Engineer: The target is a DUF6894 domain-containing protein from Hyphomicrobiales, possibly just one domain of it, and the design is a 68-residue minibinder.

Target: MPRYFFHVRDGTDMPDDTGTELPDDNAARTEAVVLSGGLLKDLGGDFWTGSDWLMQVVRDDGKEVCELKFSANTAEAVS

Starting binder: SPYADDSPEEKAARRARLDINYFKRAYKLNRIIRKAKKLGKKGEEIIRRAEEEKREARRYLDESKALD

Computed backbone of the complex, before any changes:
Amino acid sequence: MPRYFFHVRDGTDMPDDTGTELPDDNAARTEAVVLSGGLLKDLGGDFWTGSDWLMQVVRDDGKEVCELKFSANTAEAVS
Amino acid sequence: SPYADDSPEEKAARRARLDINYFKRAYKLNRIIRKAKKLGKKGEEIIRRAEEEKREARRYLDESKALD
């Protein structure tokens, strides 16, 4: 099974240096959504103190499978 | 091994869950360390404890995967 790396960048890099064996790219994209949801839940309000939140999913052969970006602005920031 | 009768797919699913849980724990601990670094000297024991917890979590991951 291919190994997938779920690299996170939220103002500081957090590379995935372990990776995870998953059956295929569809499984990796599904895990990316589930994992990012859990991480963002734990992050909570600290989200607002950082940069945009990104997850880059890379397969062990170097293919980028997907990138998730979570960003928001306050109403005062957009004026 | 308590998992000796599992299919290759079942063993892989168990290992994947362990890898993902470790990554989530490491992310949380890295957030704690970053906040503690902003405290200067007051944060040093927090950093030491969080780094030890990361090492313990990695040992648990490696040992748990060896049960296949």
């Amino acid at each position: 099974m291919p190994r997938y790396f779920f690299h996170v960048r939220d103002g500081t890099d957090m590379p995935d240096d372990t990776g995870t064996e998953l059956p295929d790219d569809n499984a990796a994209r599904t895990e990316a959504v589930v994992l990012s949801g859990g991480l963002l839940k734990d992050l909570g309000g600290d989200f607002w103190t950082g940069s945009d939140w990104l997850m880059q999913v890379v397969r062990d052969d170097g293919k980028e499978v997907c990138e998730l970006k979570f960003s928001a602005n306050t109403a005062e920031a957009v004026s | 091994s308590p998992y000796a009768d599992d299919s290759p797919e079942e063993k892989a699913a168990r290992r994947a869950r362990l890898d993902i849980n470790y990554f989530k724990r490491a992310y949380k601990l890295n957030r704690i360390i970053r906040k503690a670094k902003k405290l200067g000297k007051k944060g040093e024991e927090i950093i030491r404890r969080a780094e030890e917890e990361k090492r313990e979590a990695r040992r648990y991951l490696d040992e748990s995967k060896a049960l296949d």

How does it sit?

Analyst: Every structure and binding outcome here is computed, with nothing measured. The binder's first helix lies across the target. Its I20, F23, K24 and Y27 cover a hydrophobic patch including target M14, L35 and L39, while its R31, R34 and K35 pair with target D10 or D46.

Engineer: Call the best design so far the incumbent. Replacements are in the binder's first helix unless I say otherwise. A12 touches target M1, and I20 rests on target T20, E31 and L35. Does A12→F with I20→Q improve on the start?

Analyst: No, predicted binding declines. F12 reaches further across the target and Q20 hydrogen-bonds to target E31, but that may not repay the lost packing on target L35.

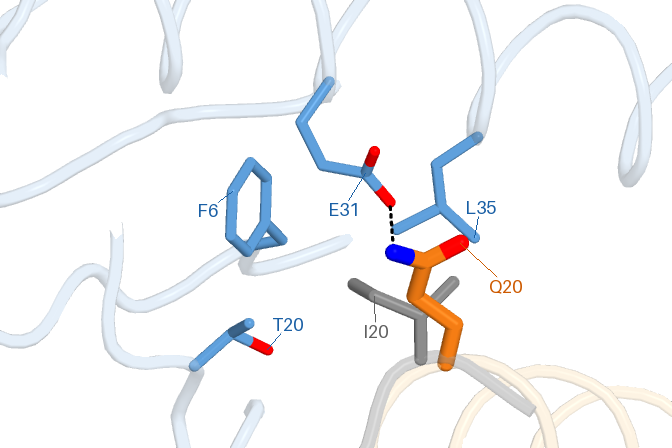
I20→Q, with the old side chain gray, the new one orange, and target F6, T20, E31 and L35 blue. In every panel, a dashed line is a polar contact in that particular model; the discussion ignores those that don't recur across predictions.

Engineer: Binder R31 touches target L43 and pairs with target D46. True or false: R31→E, with I20→T beside target L35, would outperform the incumbent.

Analyst: False, it is predicted to underperform. The threonine still meets target E31 and L35, but the new glutamate sits near target D10, suggesting charge repulsion.

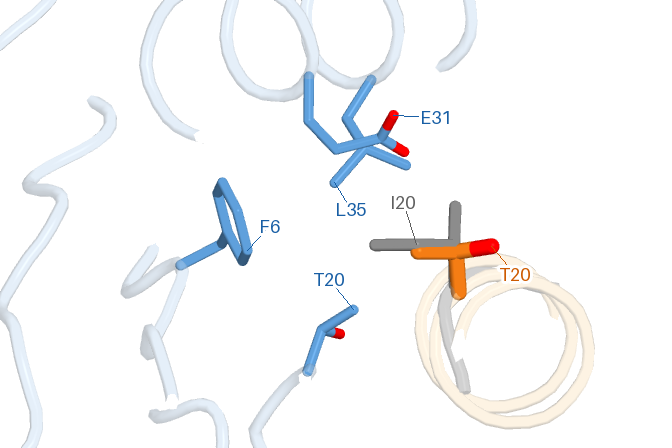
I20→T beside target F6, T20, E31 and L35.

Engineer: Binder D19 and K35 form salt bridges with target R3 and D46, respectively, and F23 covers target V8, M14, D16 and L35. Say whether D19→N, F23→L and K35→N raise binding.

Analyst: They do in the prediction, and this mutant becomes the incumbent. N19 hydrogen-bonds to the backbone of target G19, L23 fits against target F6 and D16, and N35 only grazes target D46. Binder R15 and R58 gain salt bridges to target E21 and D17. Smaller leucine and neutral asparagine may seat the helix better on this acidic surface, though their effects are inseparable.

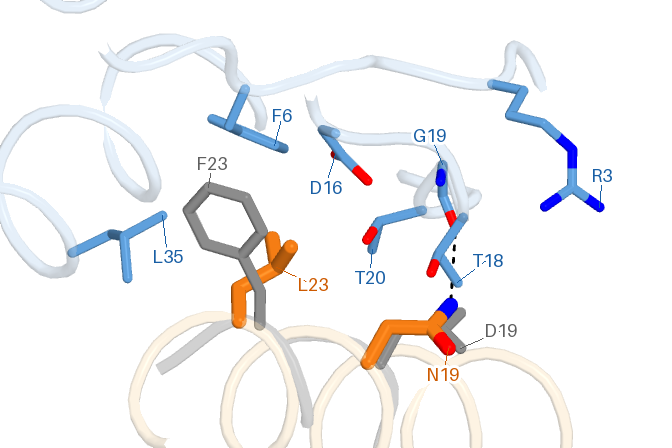
F23→L and D19→N among target R3, F6, D16 and G19.

Engineer: Binder A26 just brushes target M14, and R34 now rests on target T12. Does A26→R with R34→H bind more tightly than the incumbent?

Analyst: Yes, it is modelled to bind more tightly, and both carry forward. H34 has no lasting contact, but R26 bonds to the backbone of target P15 and pairs with target D17, plausibly anchoring that acidic loop.

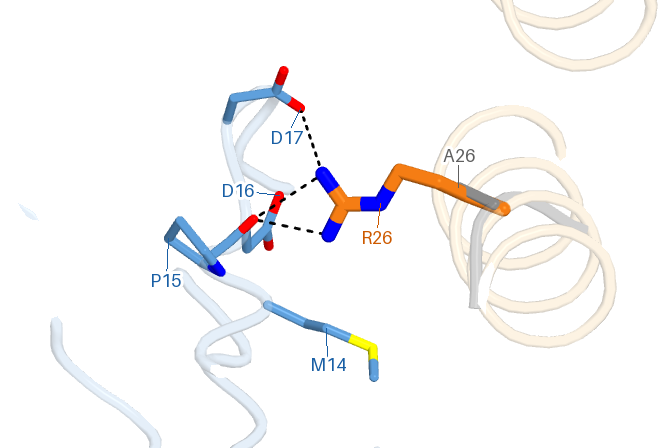
A26→R beside target M14, P15, D16 and D17.

Engineer: Binder N30 touches target M14, while R31 bridges target D10 and D46 and lies on target L43. Estimate whether N30→F with R31→Y improves, impairs or maintains binding.

Analyst: It likely impairs it, with a large predicted loss. F30 covers target T12 and M14, and Y31 hydrogen-bonds to target D10 and W53. However, the salt bridges vanish and binder Y27 loses its bond to target D10, so the tyrosines may compete.

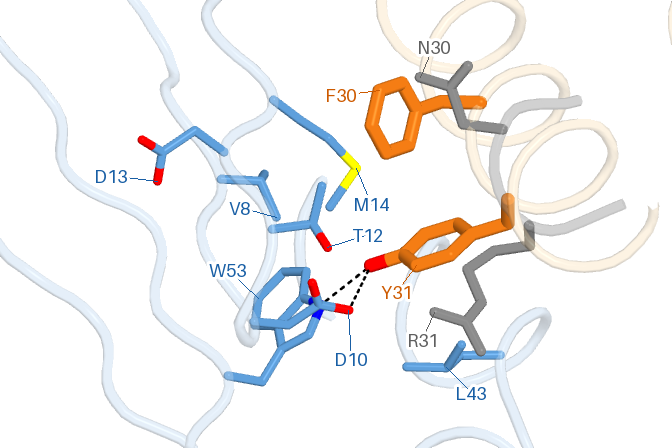
R31→Y and N30→F among target D10, T12, M14 and W53.

Engineer: I only have budget for mutants that improve binding. R31→Q changes that same bridging arginine, and R58→K changes the second helix's partner for target D17. Does the pair qualify?

Analyst: It doesn't; predicted binding goes down. Q31 keeps only target L43, and K58 has no stable partner. Losing salt bridges at both sites is the likely cost.

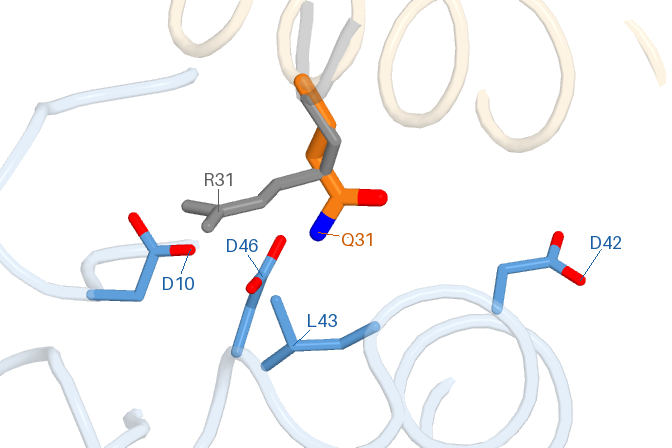
R31→Q beside target D10, D42, L43 and D46.

Engineer: Binder Y22 touches target T18, L23 touches target D16, and Y27 hydrogen-bonds to target D10 and W53. Do Y22→N, L23→R and Y27→L improve on the incumbent?

Analyst: No, computed binding declines sharply. R23 bonds to the target backbone at F6, M14 and P15, but N22 disengages, and L27 packs without hydrogen bonds. Binder R26 also releases target P15. The new bonds apparently cannot cover those losses.

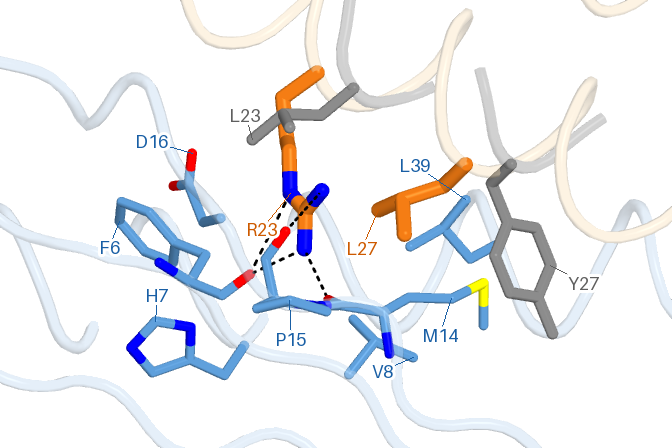
Y27→L and L23→R among target F6, M14, P15 and L39.

Engineer: Binder R31 still pairs with target D10 and D46, and R58 with target D17. True or false: R31→K with second-helix R58→H would outperform the incumbent.

Analyst: False, it is expected to underperform badly. K31 packs against target L43 and bonds to its backbone, while H58 loses contact. Neither keeps a salt bridge, suggesting that lysine's charge alone cannot reproduce arginine's geometry.

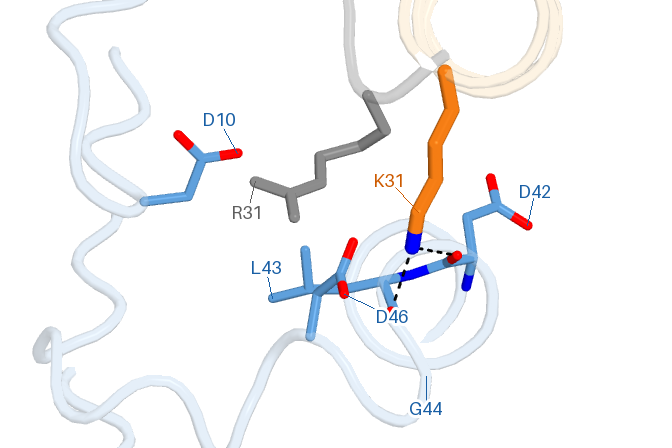
R31→K beside target D10, L43 and D46.

Engineer: R31→L also replaces the arginine between target D10 and D46, and H34→R changes a residue with no regular partner. Say whether they raise binding.

Analyst: They do, by prediction, making this the incumbent. L31 lies against target D42 and L43, and the restored R34 pairs with target D10. They may divide the work, with leucine supplying packing and arginine the charge.

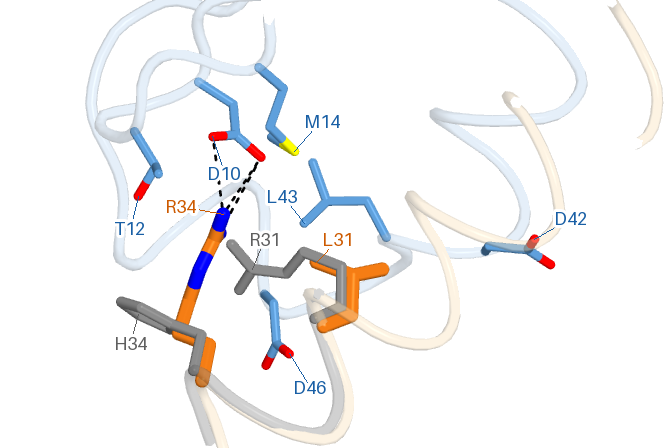
R31→L and H34→R among target D10, D42, L43 and D46.

Engineer: Binder A16 skims target T20, E21 and L22; I20 meets target F6, E31 and L35; and L23 meets target D16. Do A16→S, I20→K and L23→S give tighter binding?

Analyst: No, predicted binding is far weaker. No reliable bound arrangement emerges, so the new contacts are unknown. Making two central hydrophobic residues polar may remove essential packing.

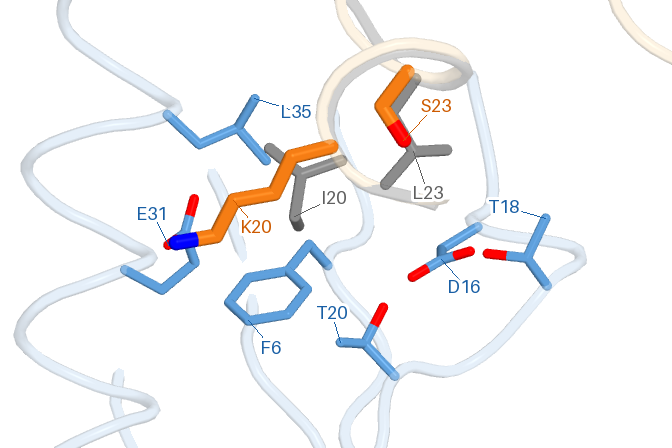
I20→K and L23→S, overlaid on the incumbent's pose, near target F6, D16, E31 and L35.

Engineer: Binder R26 holds target P15 and D17, and L31 touches target D42 and L43. Estimate the effect of R26→K and L31→F, with A16→S at that light contact near target E21.

Analyst: They likely impair binding, severely in the prediction. S16 bonds to the backbone of target E21, K26 keeps both partners, and F31 meets target L43 and D46. Binder A12 loses target M1, but the contacts don't explain so large a drop.

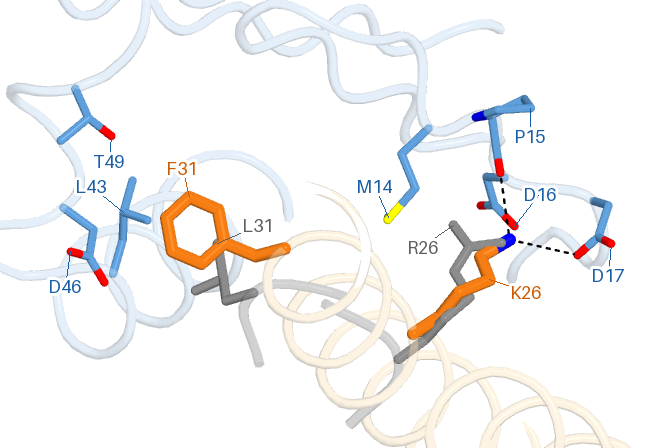
R26→K and L31→F among target P15, D17, L43 and D46.

Engineer: Binder L23, N30 and second-helix R58 contact target D16, M14 and D17, respectively. Does a mutant with L23→W, N30→W and R58→Y qualify for my budget?

Analyst: It doesn't; modelled binding falls steeply. Both tryptophans pack against the target, and W23 bonds to the backbone of target F6. Yet Y58 disengages, and binder N19 and Y27 lose their bonds to target G19 and D10. The added bulk may unseat the helix.

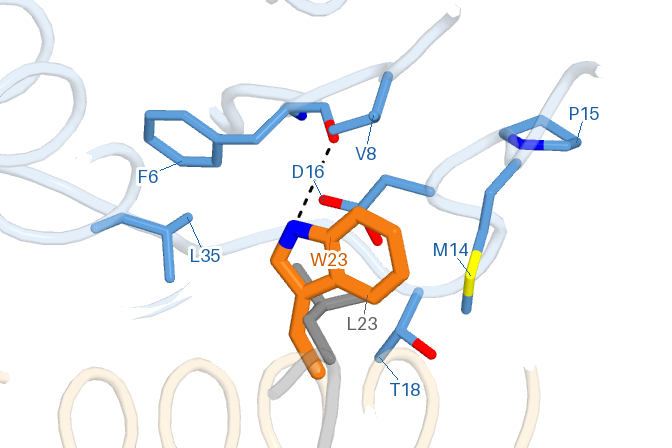
L23→W beside target F6, M14, D16 and L35.

Engineer: Binder L23 sits on target D16, R26 holds target P15 and D17, and L31 meets target D42 and L43. Do L23→F, R26→L and L31→R improve on the incumbent?

Analyst: No, predicted binding declines greatly. F23 spreads over the hydrophobic patch and R31 regains target D46, but L26 touches only target M14. Target D17 loses its salt bridges to both binder R26 and R58, which may outweigh the gains.

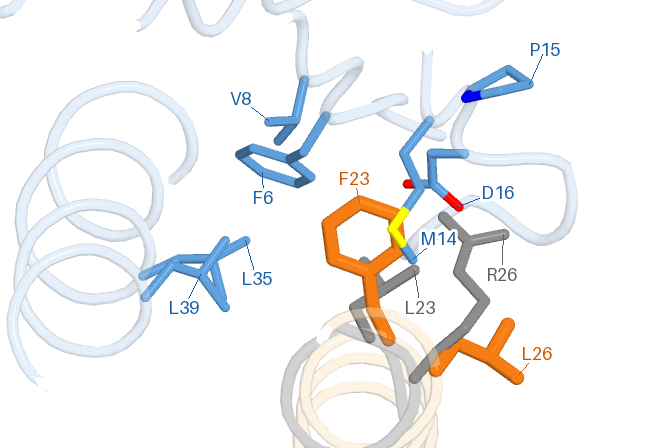
L23→F and R26→L among target V8, M14, P15, D16 and L35.

Engineer: True or false: L23→T and L31→N, replacing the leucines on target D16 and on target D42 and L43, would outperform the incumbent.

Analyst: False, the mutant is predicted to fall far behind. T23 touches target L35 instead, N31 makes only glancing contacts, and binder I20 loses target F6. These polar side chains probably fill the leucines' places poorly.

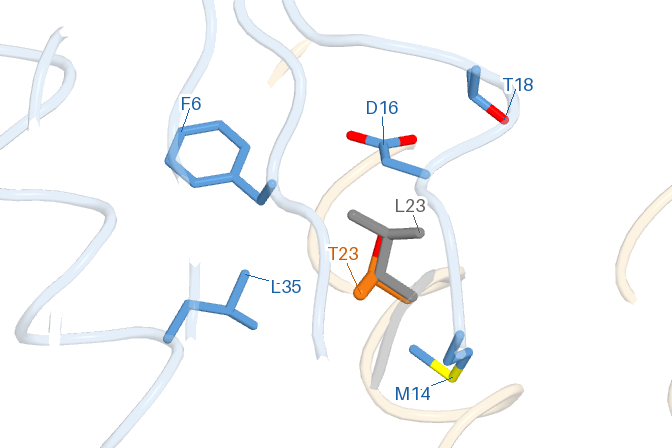
L23→T beside target F6, D16 and L35.

Engineer: Binder E9 hardly reaches target M1, while Y27 hydrogen-bonds to target D10 and W53. Say whether E9→A with Y27→F raises binding.

Analyst: It doesn't; it lowers predicted binding. A9 has no consistent contact, and F27 rests on target M14, L39 and L43 without either hydrogen bond. The missing hydroxyl is the likelier cause, though it isn't isolated.

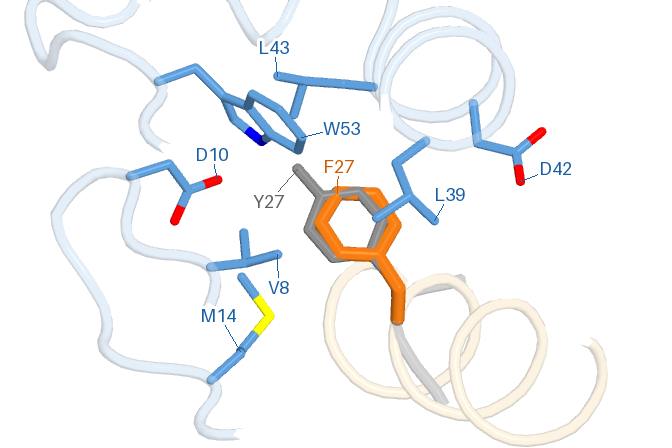
Y27→F beside target D10, M14, L39 and W53.

Engineer: Binder R15 pairs with target E21, and L31 lies on target D42 and L43. Does R15→K with L31→R bind more tightly?

Analyst: No, computed binding is much weaker. R31 pairs with target D46, but K15 lets go and the binder shifts, losing contacts at target M1, F6 and G19. R15 may help hold that end in place.

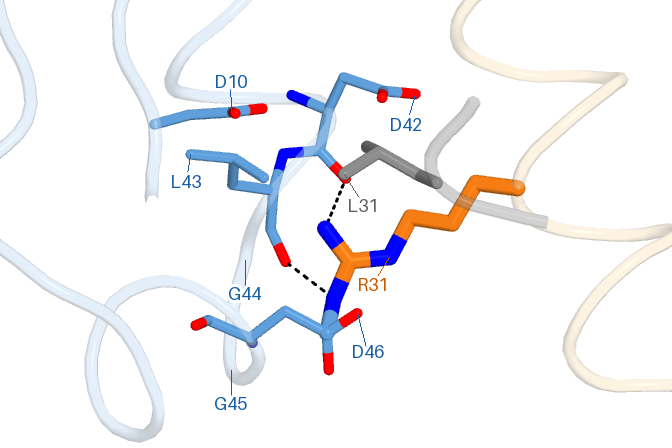
L31→R beside target D10, D42, L43 and D46.

Engineer: Binder Y27 bonds to target D10 and W53, K38 has no settled partner, and second-helix R58 pairs with target D17. Estimate the effect of Y27→W, K38→L and R58→H.

Analyst: They likely impair binding, by a wide predicted margin. W27 packs on the hydrophobic patch and bonds to the backbone of target L39, while L38 and H58 stay unengaged. Losing the tyrosine's bonds and the salt bridge probably costs more than the larger ring returns.

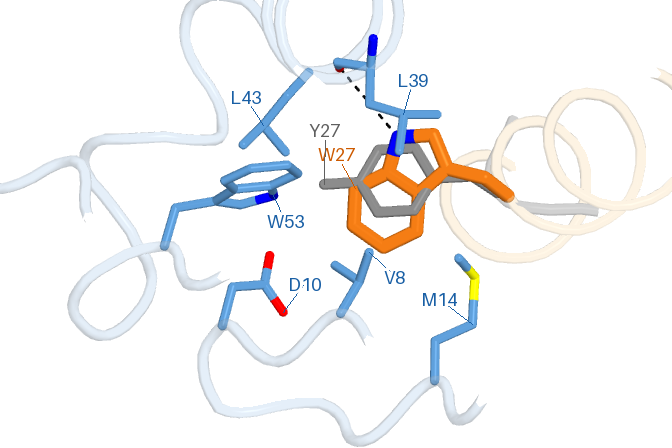
Y27→W beside target V8, D10, M14, L39 and W53.

Engineer: Binder L23 touches target D16, and second-helix L61 brushes target T18. Does L23→V with L61→F qualify for my budget?

Analyst: It doesn't; expected binding drops heavily, with no dependable pose to explain why. Valine is shorter and suits helices less than leucine does, but either replacement could be responsible.

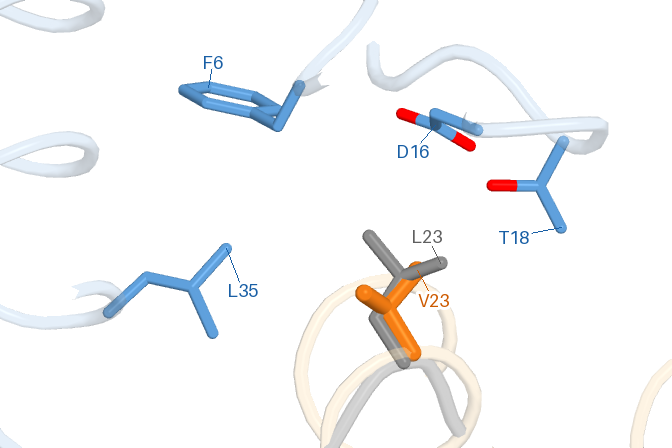
L23→V, overlaid on the incumbent's pose, near target F6, D16, T18 and L35.

Engineer: Which design is best overall?

Analyst: The incumbent carrying D19→N, F23→L, A26→R, R31→L and K35→N, with position 34 back to arginine. It has a confidently modelled interface and is predicted to bind far better than the start.

Final binder: SPYADDSPEEKAARRARLNINYLKRRYKLNLIIRNAKKLGKKGEEIIRRAEEEKREARRYLDESKALD

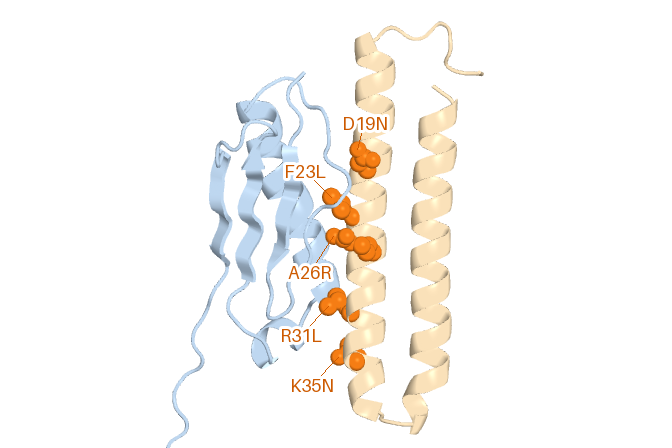
The final complex, with the target pale blue, the binder pale orange, and side chains that differ from the start as orange spheres.

Engineer: What does this target want from a binder?

Analyst: The predictions favor a helix with a hydrophobic center and arginines reaching the surrounding acids. Because replacements come in groups, each position's preference is an inference.

In the center, they favor binder I20 against target F6, E31 and L35, with medium-sized leucines at 23, against target D16, and at 31, against target D42 and L43. Tyrosine suits 27 because its ring packs on target M14 and L39 while its hydroxyl bonds to target D10 and W53. Binder A12, Y22, K24 and N30 add packing.

Around that center, binder R15 pairs with target E21, R26 and R58 with target D17, and R34 with target D10. Neutral asparagines at 19 and 35 hydrogen-bond to the target's G19 backbone and to its D46.

The predictions disfavor polar residues at binder 20 and 23, an acid at 31, added aromatic bulk at 23, 30 and 31, and lysine in place of the anchoring arginines. Extra contacts alone are a poor guide, since several mutants gain them while losing established bonds and predicted affinity.